# A nanobody against a NifU domain: recognition across helices and a cysteine loop

A glutamate stands out at this site, a negative charge on a helix beside a greasy patch of valine, leucine and methionine. Nearby runs a stretch with two closely spaced cysteines. The target is a NifU C-terminal domain-containing protein of the NIF iron-sulfur cluster assembly system, from a Dehalococcoidia bacterium. All structures and outcomes here are computed, and none comes from an assay.

Target sequence: MTTNTDPGIDNILRNVQVVAASEGGSIEFIEAAGSKLVIEYTPGVNEECPECVPTHDLIKMMMKTSVSVHAPYITEIEVR

Starting nanobody: QVQLVESGGGLVQAGGSLRLSCAASGRTRSLILVGWFRQAPGKEREFVAAILWFNGITYYADSVKGRFTISRDNAKNTVYLQMNSLKPEDTAVYYCAASHRFKSVNDEDYYSYWGQGTQVTVSS

Predicted structure:
Amino acid sequence: MTTNTDPGIDNILRNVQVVAASEGGSIEFIEAAGSKLVIEYTPGVNEECPECVPTHDLIKMMMKTSVSVHAPYITEIEVR
Amino acid sequence: QVQLVESGGGLVQAGGSLRLSCAASGRTRSLILVGWFRQAPGKEREFVAAILWFNGITYYADSVKGRFTISRDNAKNTVYLQMNSLKPEDTAVYYCAASHRFKSVNDEDYYSYWGQGTQVTVSS
């Protein structure tokens, strides 16, 4: 089980996880190495509102907007 | 799947202030973007301000920067537009809009949900 000790990254993951989980998805921290953050996103399903389910690109964008405030040393984000 | 209801519009003299509210209901926890647009008589609808729901980052049209402030109250699922130093050119119907997507804050085509609008009239 990989854990993260950066409070800024923890805040980003918490905020993104709320959105991901609201449509049945999940976020898993994989690693933070130097300026690179890697997470895994498993999307949920919503047949009545497919656009409500975040895409991998949306998750990456949300993290990009958040790192500029909470972890500005992160310059590369990979959403698996 | 999201309903938006605006309130707080009215008549105000130039230099005055007004606060608009946009109450959201429905699938609000997965909203990404909430914003305000306005349409003056005889003009196209234009972007005013937007806020990212999940992290609170804000965006403003150049014409309102420094005068308008967008904010949110997560407990009430409500977004506010505080309008200060109002000018007659701010006269318009103001619309609240929202989206589960984030592609462009200033393009109304990317907003999926819209309120009915609230009239703001600024007298000279």

Numbering is sequential along each chain, with no antibody scheme applied. Every swap is in the nanobody, and each mutant is built from and compared with the current lead, initially the starting design.

At the outset, CDR1 holds the glutamate, target E23, through a salt bridge from R27 and a hydrogen bond from S30, while I32 lies against target V19, L58 and M62. CDR2 follows the helix bearing M62, T65 and S66. CDR3 reaches target C52 and M61.

## The glutamate and its surroundings

R27N+L52R+F54L is predicted to bind worse than the starting design. The model cannot place it reliably, so its new contacts are unknown. It gives up the salt bridge to target E23, puts a charge where CDR2's L52 meets T65, and removes the ring lying on M62. Any of these could be responsible.

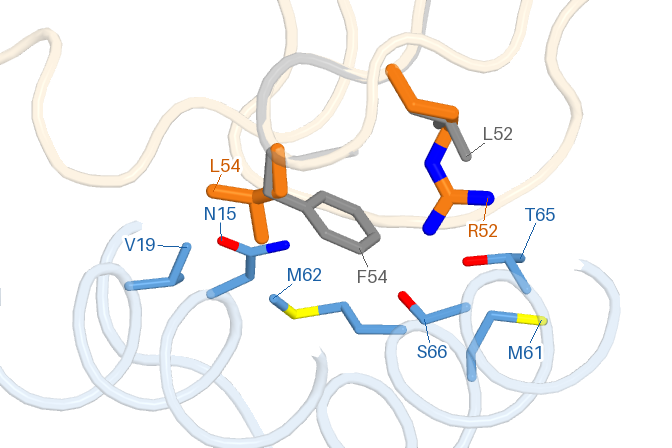
F54L and L52R laid onto the earlier pose near target M62 and T65, with old side chains gray, new ones orange and target residues blue. Throughout, dashed lines are the polar contacts of just the one model drawn; the text follows the consensus of the predictions, so the two can differ.

R27S+F102P+Y113F also scores below the current lead, with no dependable docking. Serine cannot replace the charge of R27, and proline constrains CDR3 where F102 rested on target M61. Y113, which only grazed C49, E51 and C52, loses its hydroxyl. The effects cannot be separated.

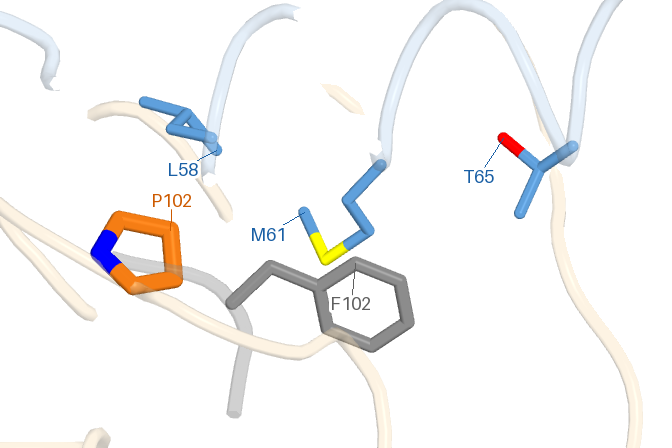
F102P beside target L58, M61 and T65.

R29L is predicted to bind better and becomes the current lead. In CDR1, arginine only brushed target V19 and S22, whereas leucine settles against S22. A compact nonpolar side chain probably fits this helix surface better than a long, charged one with no salt-bridge partner.

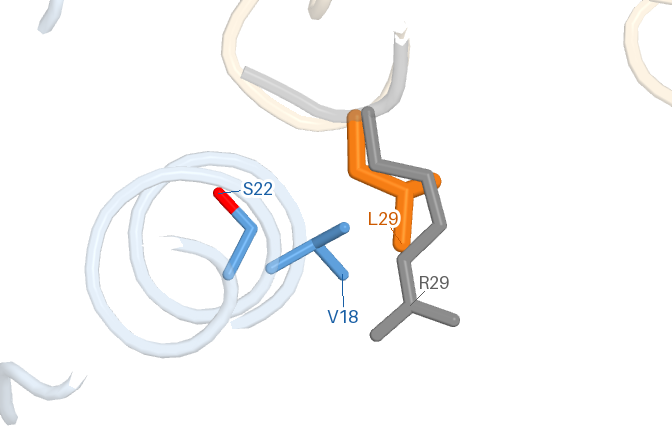
R29L beside target V18 and S22.

Y113Q is far less likely to bind, by the model. The CDR3 tyrosine made only glancing contact with target C49, E51 and C52, yet the glutamine mutant finds no reliable placement. Such light contacts do not explain the loss; the ring may help support its own loop.

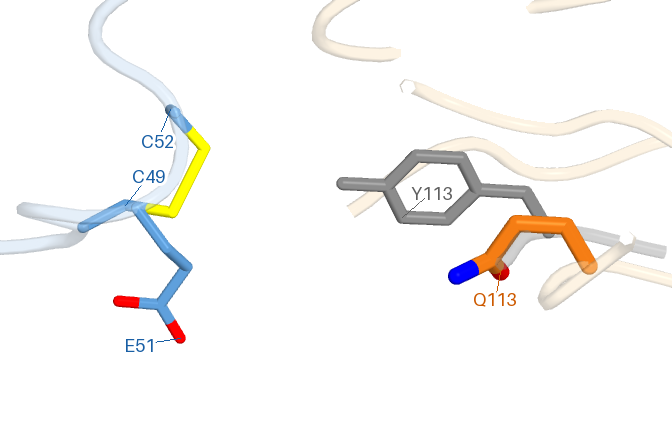
Y113Q beside target C49, E51 and C52.

R27L+S30V+F102Y scores far below the current lead. Its docking is uncertain, but both polar partners of target E23 have become hydrocarbons, which could leave the carboxylate covered and unsatisfied. The hydroxyl added to F102, which lay against M61 and T65, may also contribute.

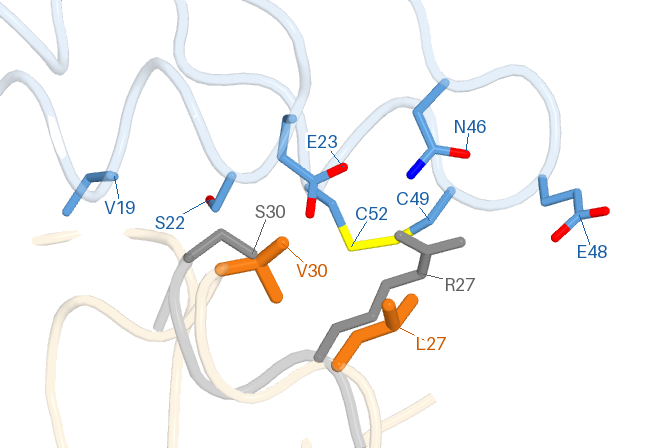
S30V and R27L laid onto the earlier pose around target E23 and C49.

## CDR2 at T65 and V69

L29R+I57A is predicted to bind much more weakly and yields no trustworthy complex. It undoes the leucine contact with target S22 and trims the CDR2 isoleucine covering T65 and V69. The mutant amounts to the starting design, which does dock, plus I57A, so the missing bulk at 57 probably matters.

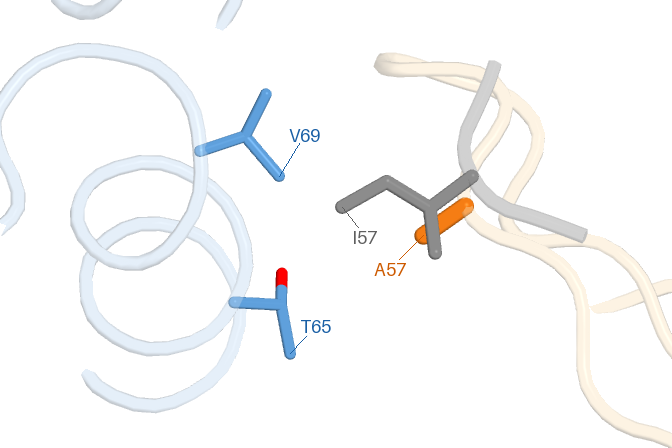
I57A beside target T65 and V69.

R27N+I57S likewise falls far below the current lead, and its position on the target is unresolved. Asparagine cannot form the salt bridge to target E23, and serine offers little nonpolar surface to T65 and V69. This fits a need for bulk at 57, although R27N may share the blame.

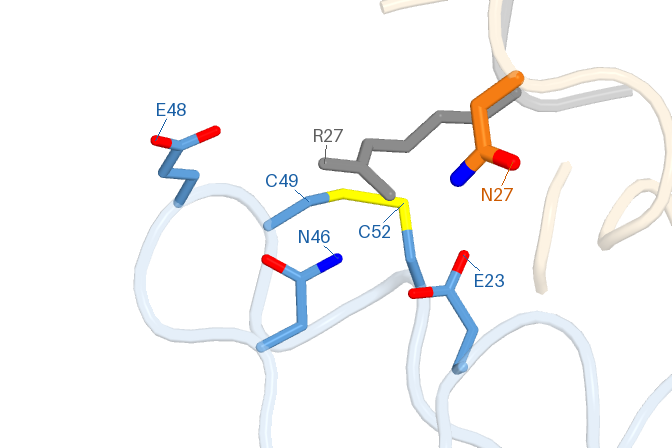
R27N laid onto the earlier pose near target E23, C49 and C52.

## CDR3 between the cysteines and M61

H100Y+F102L is predicted to bind more tightly, and both swaps are carried forward. H100 touched target C52, while the larger Y100 spans E51 and C52. L102 keeps the contact with M61 but leaves T65. Elsewhere, nanobody R27 gains contact with C49, and Y113 hydrogen-bonds to E51. The pair appears to seat the nanobody better against the cysteine stretch, though neither swap can be credited alone.

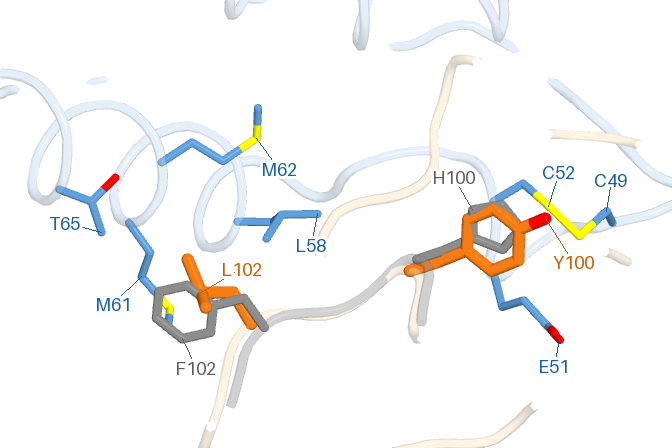
F102L and H100Y with target E51, C52 and M61.

Y100H+R101G+L102F scores below this new lead. Histidine reaches only target C52, and glycine, like R101 before it, hardly meets L58. Phenylalanine spreads across L58, M61, M62 and T65, but the R27 contact with C49 disappears, as do the hydrogen bonds from Y113 to E51 and from nanobody Q1 to the E48 backbone. Wider helix coverage apparently fails to offset these losses, and glycine may also loosen the loop.

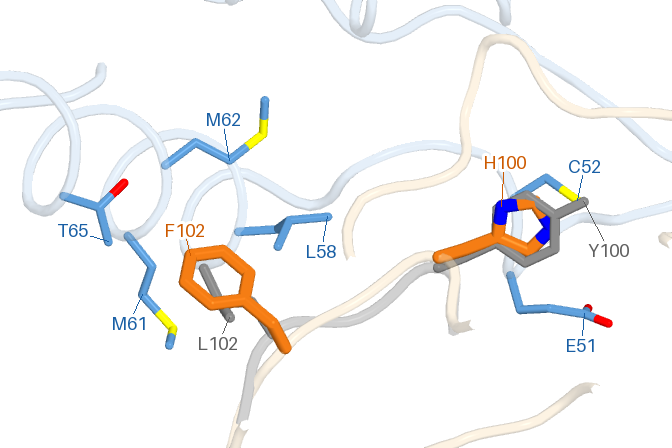
L102F and Y100H with target E51, C52, L58, M61, M62 and T65.

## The methionine patch and its rim

F54Y+L102V is predicted to bind far worse, and the model settles on no clear arrangement. Both swaps affect methionine contacts: F54 lay on target M62 and L102 on M61. Tyrosine brings a polar group to a greasy surface, and the shorter valine may not reach its partner.

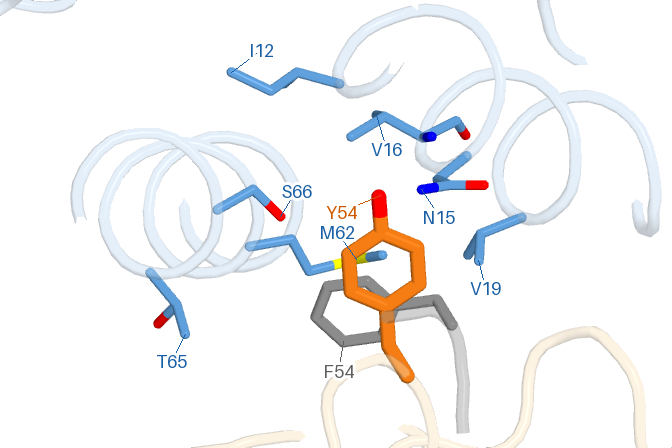
F54Y among target N15, V19, M62, T65 and S66.

L29F+L52F is much less likely to bind, by the model. The leucines fitted against target S22 and T65, respectively, and with rings in their place the docking becomes unreliable. Crowding at either helix is a plausible cause.

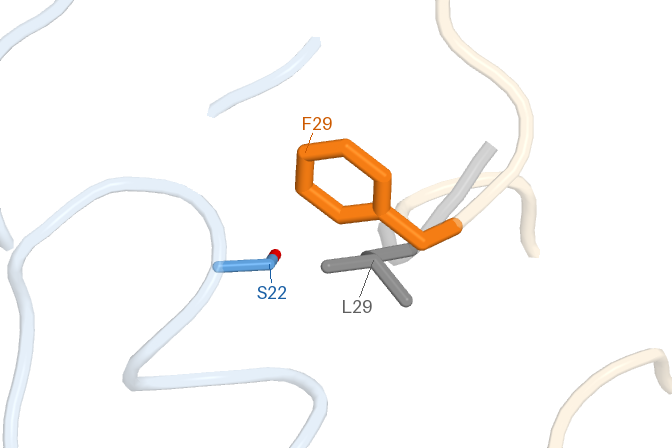
L29F beside target S22.

F54Y alone scores below the current lead. Tyrosine stays on target M62 and adds a hydrogen bond to T65, and nanobody R101 gains one to the V53 backbone. However, L102 loses M61, which may outweigh the new bonds. The steeper fall of F54Y+L102V suggests that valine carried a cost of its own.

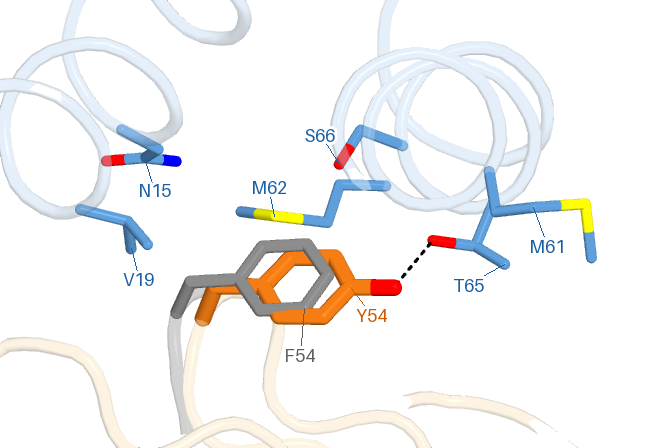
F54Y with target M61, M62 and T65.

W53L+F54Y+Y110E is predicted to bind far better and takes over as the current lead. Y54 rests on target M62, hydrogen-bonds to T65 and makes a backbone hydrogen bond with N15, while R27 loses C49. Neither position 53 in CDR2 nor 110 in CDR3 touches the target consistently, before or after. Since F54Y alone was unfavorable, one or both probably act indirectly, perhaps through loop shape.

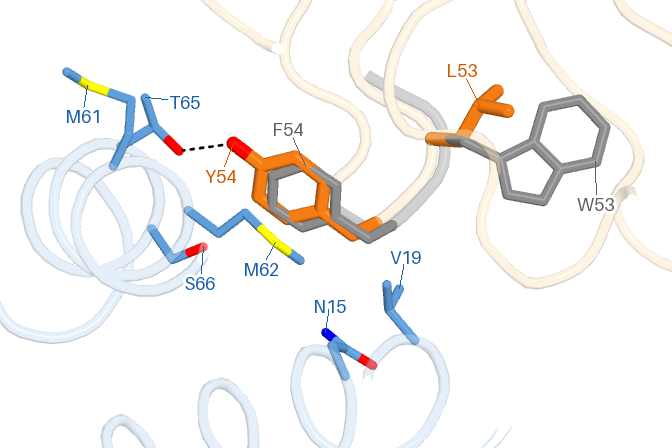
F54Y and W53L near target N15, M62 and T65.

Y54F scores about level with the current lead, which stays unchanged. The hydrogen bond to target T65 goes, but the M62 contact and the backbone bond with N15 remain, and R27 regains C49. The hydroxyl therefore seems dispensable, pointing to W53L, Y110E or both as the source of the preceding gain.

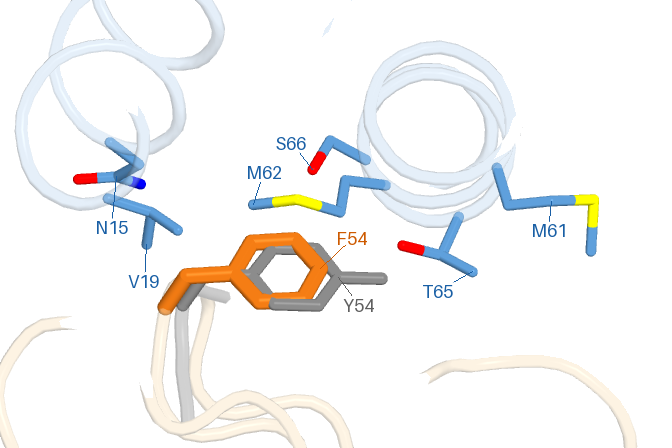
Y54F with target N15, M62 and T65.

## The flanks at E23 and E51

R27S+L29W+Y54F is predicted to bind far more weakly and cannot be docked with confidence. Y54F was neutral alone, so suspicion falls on CDR1. Serine forfeits the arginine's salt bridge to target E23 and its contact with C52, while tryptophan may be too large for leucine's place on S22.

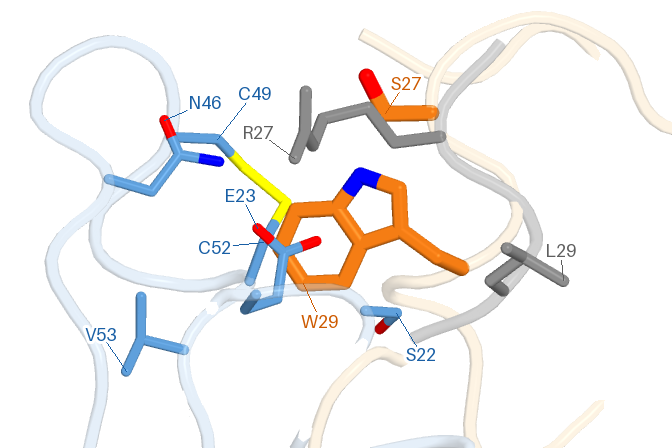
L29W and R27S laid onto the earlier pose near target S22, E23 and C52.

Y54F+R101K is about as likely to bind as the current lead, by the model, and is not carried forward. F54 again keeps target M62 and N15 while losing the bond to T65. R101 lay against E51 and hydrogen-bonded to its backbone, whereas lysine merely skims L58. Those arginine contacts appear to add little.

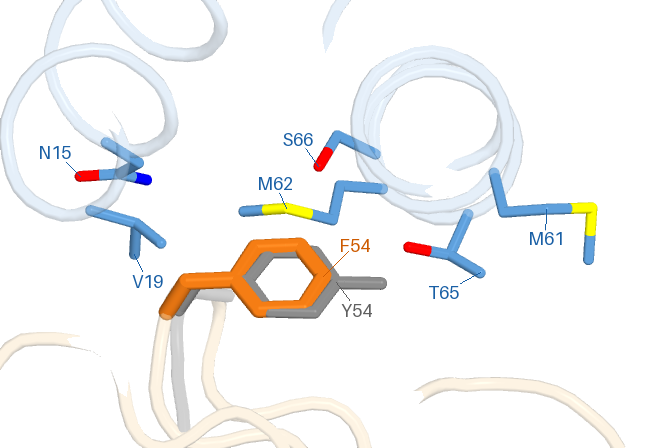
Y54F beside target N15, M62 and T65.

## What the target asks of a binder

The best design overall carries R29L, W53L, F54Y, H100Y, F102L and Y110E. It scores far above the starting nanobody, and its modelled interface is confident.

Final nanobody: QVQLVESGGGLVQAGGSLRLSCAASGRTLSLILVGWFRQAPGKEREFVAAILLYNGITYYADSVKGRFTISRDNAKNTVYLQMNSLKPEDTAVYYCAASYRLKSVNDEDEYSYWGQGTQVTVSS

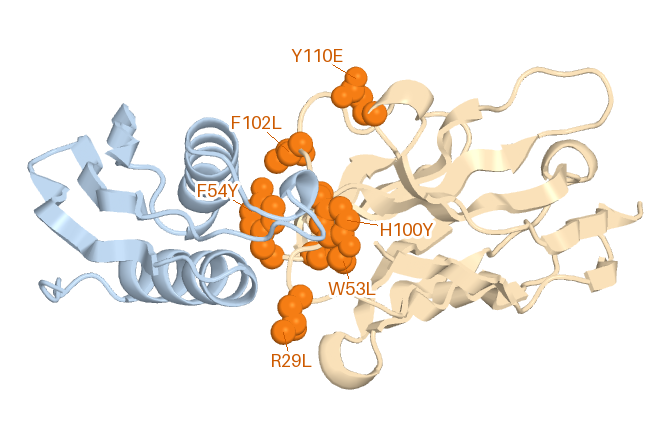
The whole final complex, with the target pale blue, the nanobody pale orange and side chains that differ from the start as orange spheres.

The predictions favor a charged and a polar partner for target E23, supplied by R27 and S30. Every mutant lacking R27 fares worse, although each carries other swaps too. Beside this pair, leucine at 29 suits target S22.

Across the helices, the favored designs use nonpolar bulk of moderate size: I32 on target V19, L58 and M62, L52 on T65, I57 on T65 and V69, and L102 on M61. Position 54 presents an aromatic ring to M62, with phenylalanine and tyrosine comparable in the final setting. N55, never varied, hydrogen-bonds to T65 and S66.

At the cysteine stretch, the predictions favor Y100, introduced together with L102, and retention of Y113. Both tyrosines engage target E51. Position 101 accepts arginine or lysine. L53 and E110 are best kept together, although contacts do not explain their benefit.

The changes to avoid are glutamine at 113 and, on the less direct evidence of combined swaps, stripping E23 of its partners, shrinking 57, putting valine or proline at 102, and placing aromatic rings at 29 or 52. An extra hydrogen bond or a wider contact does not by itself improve predicted binding.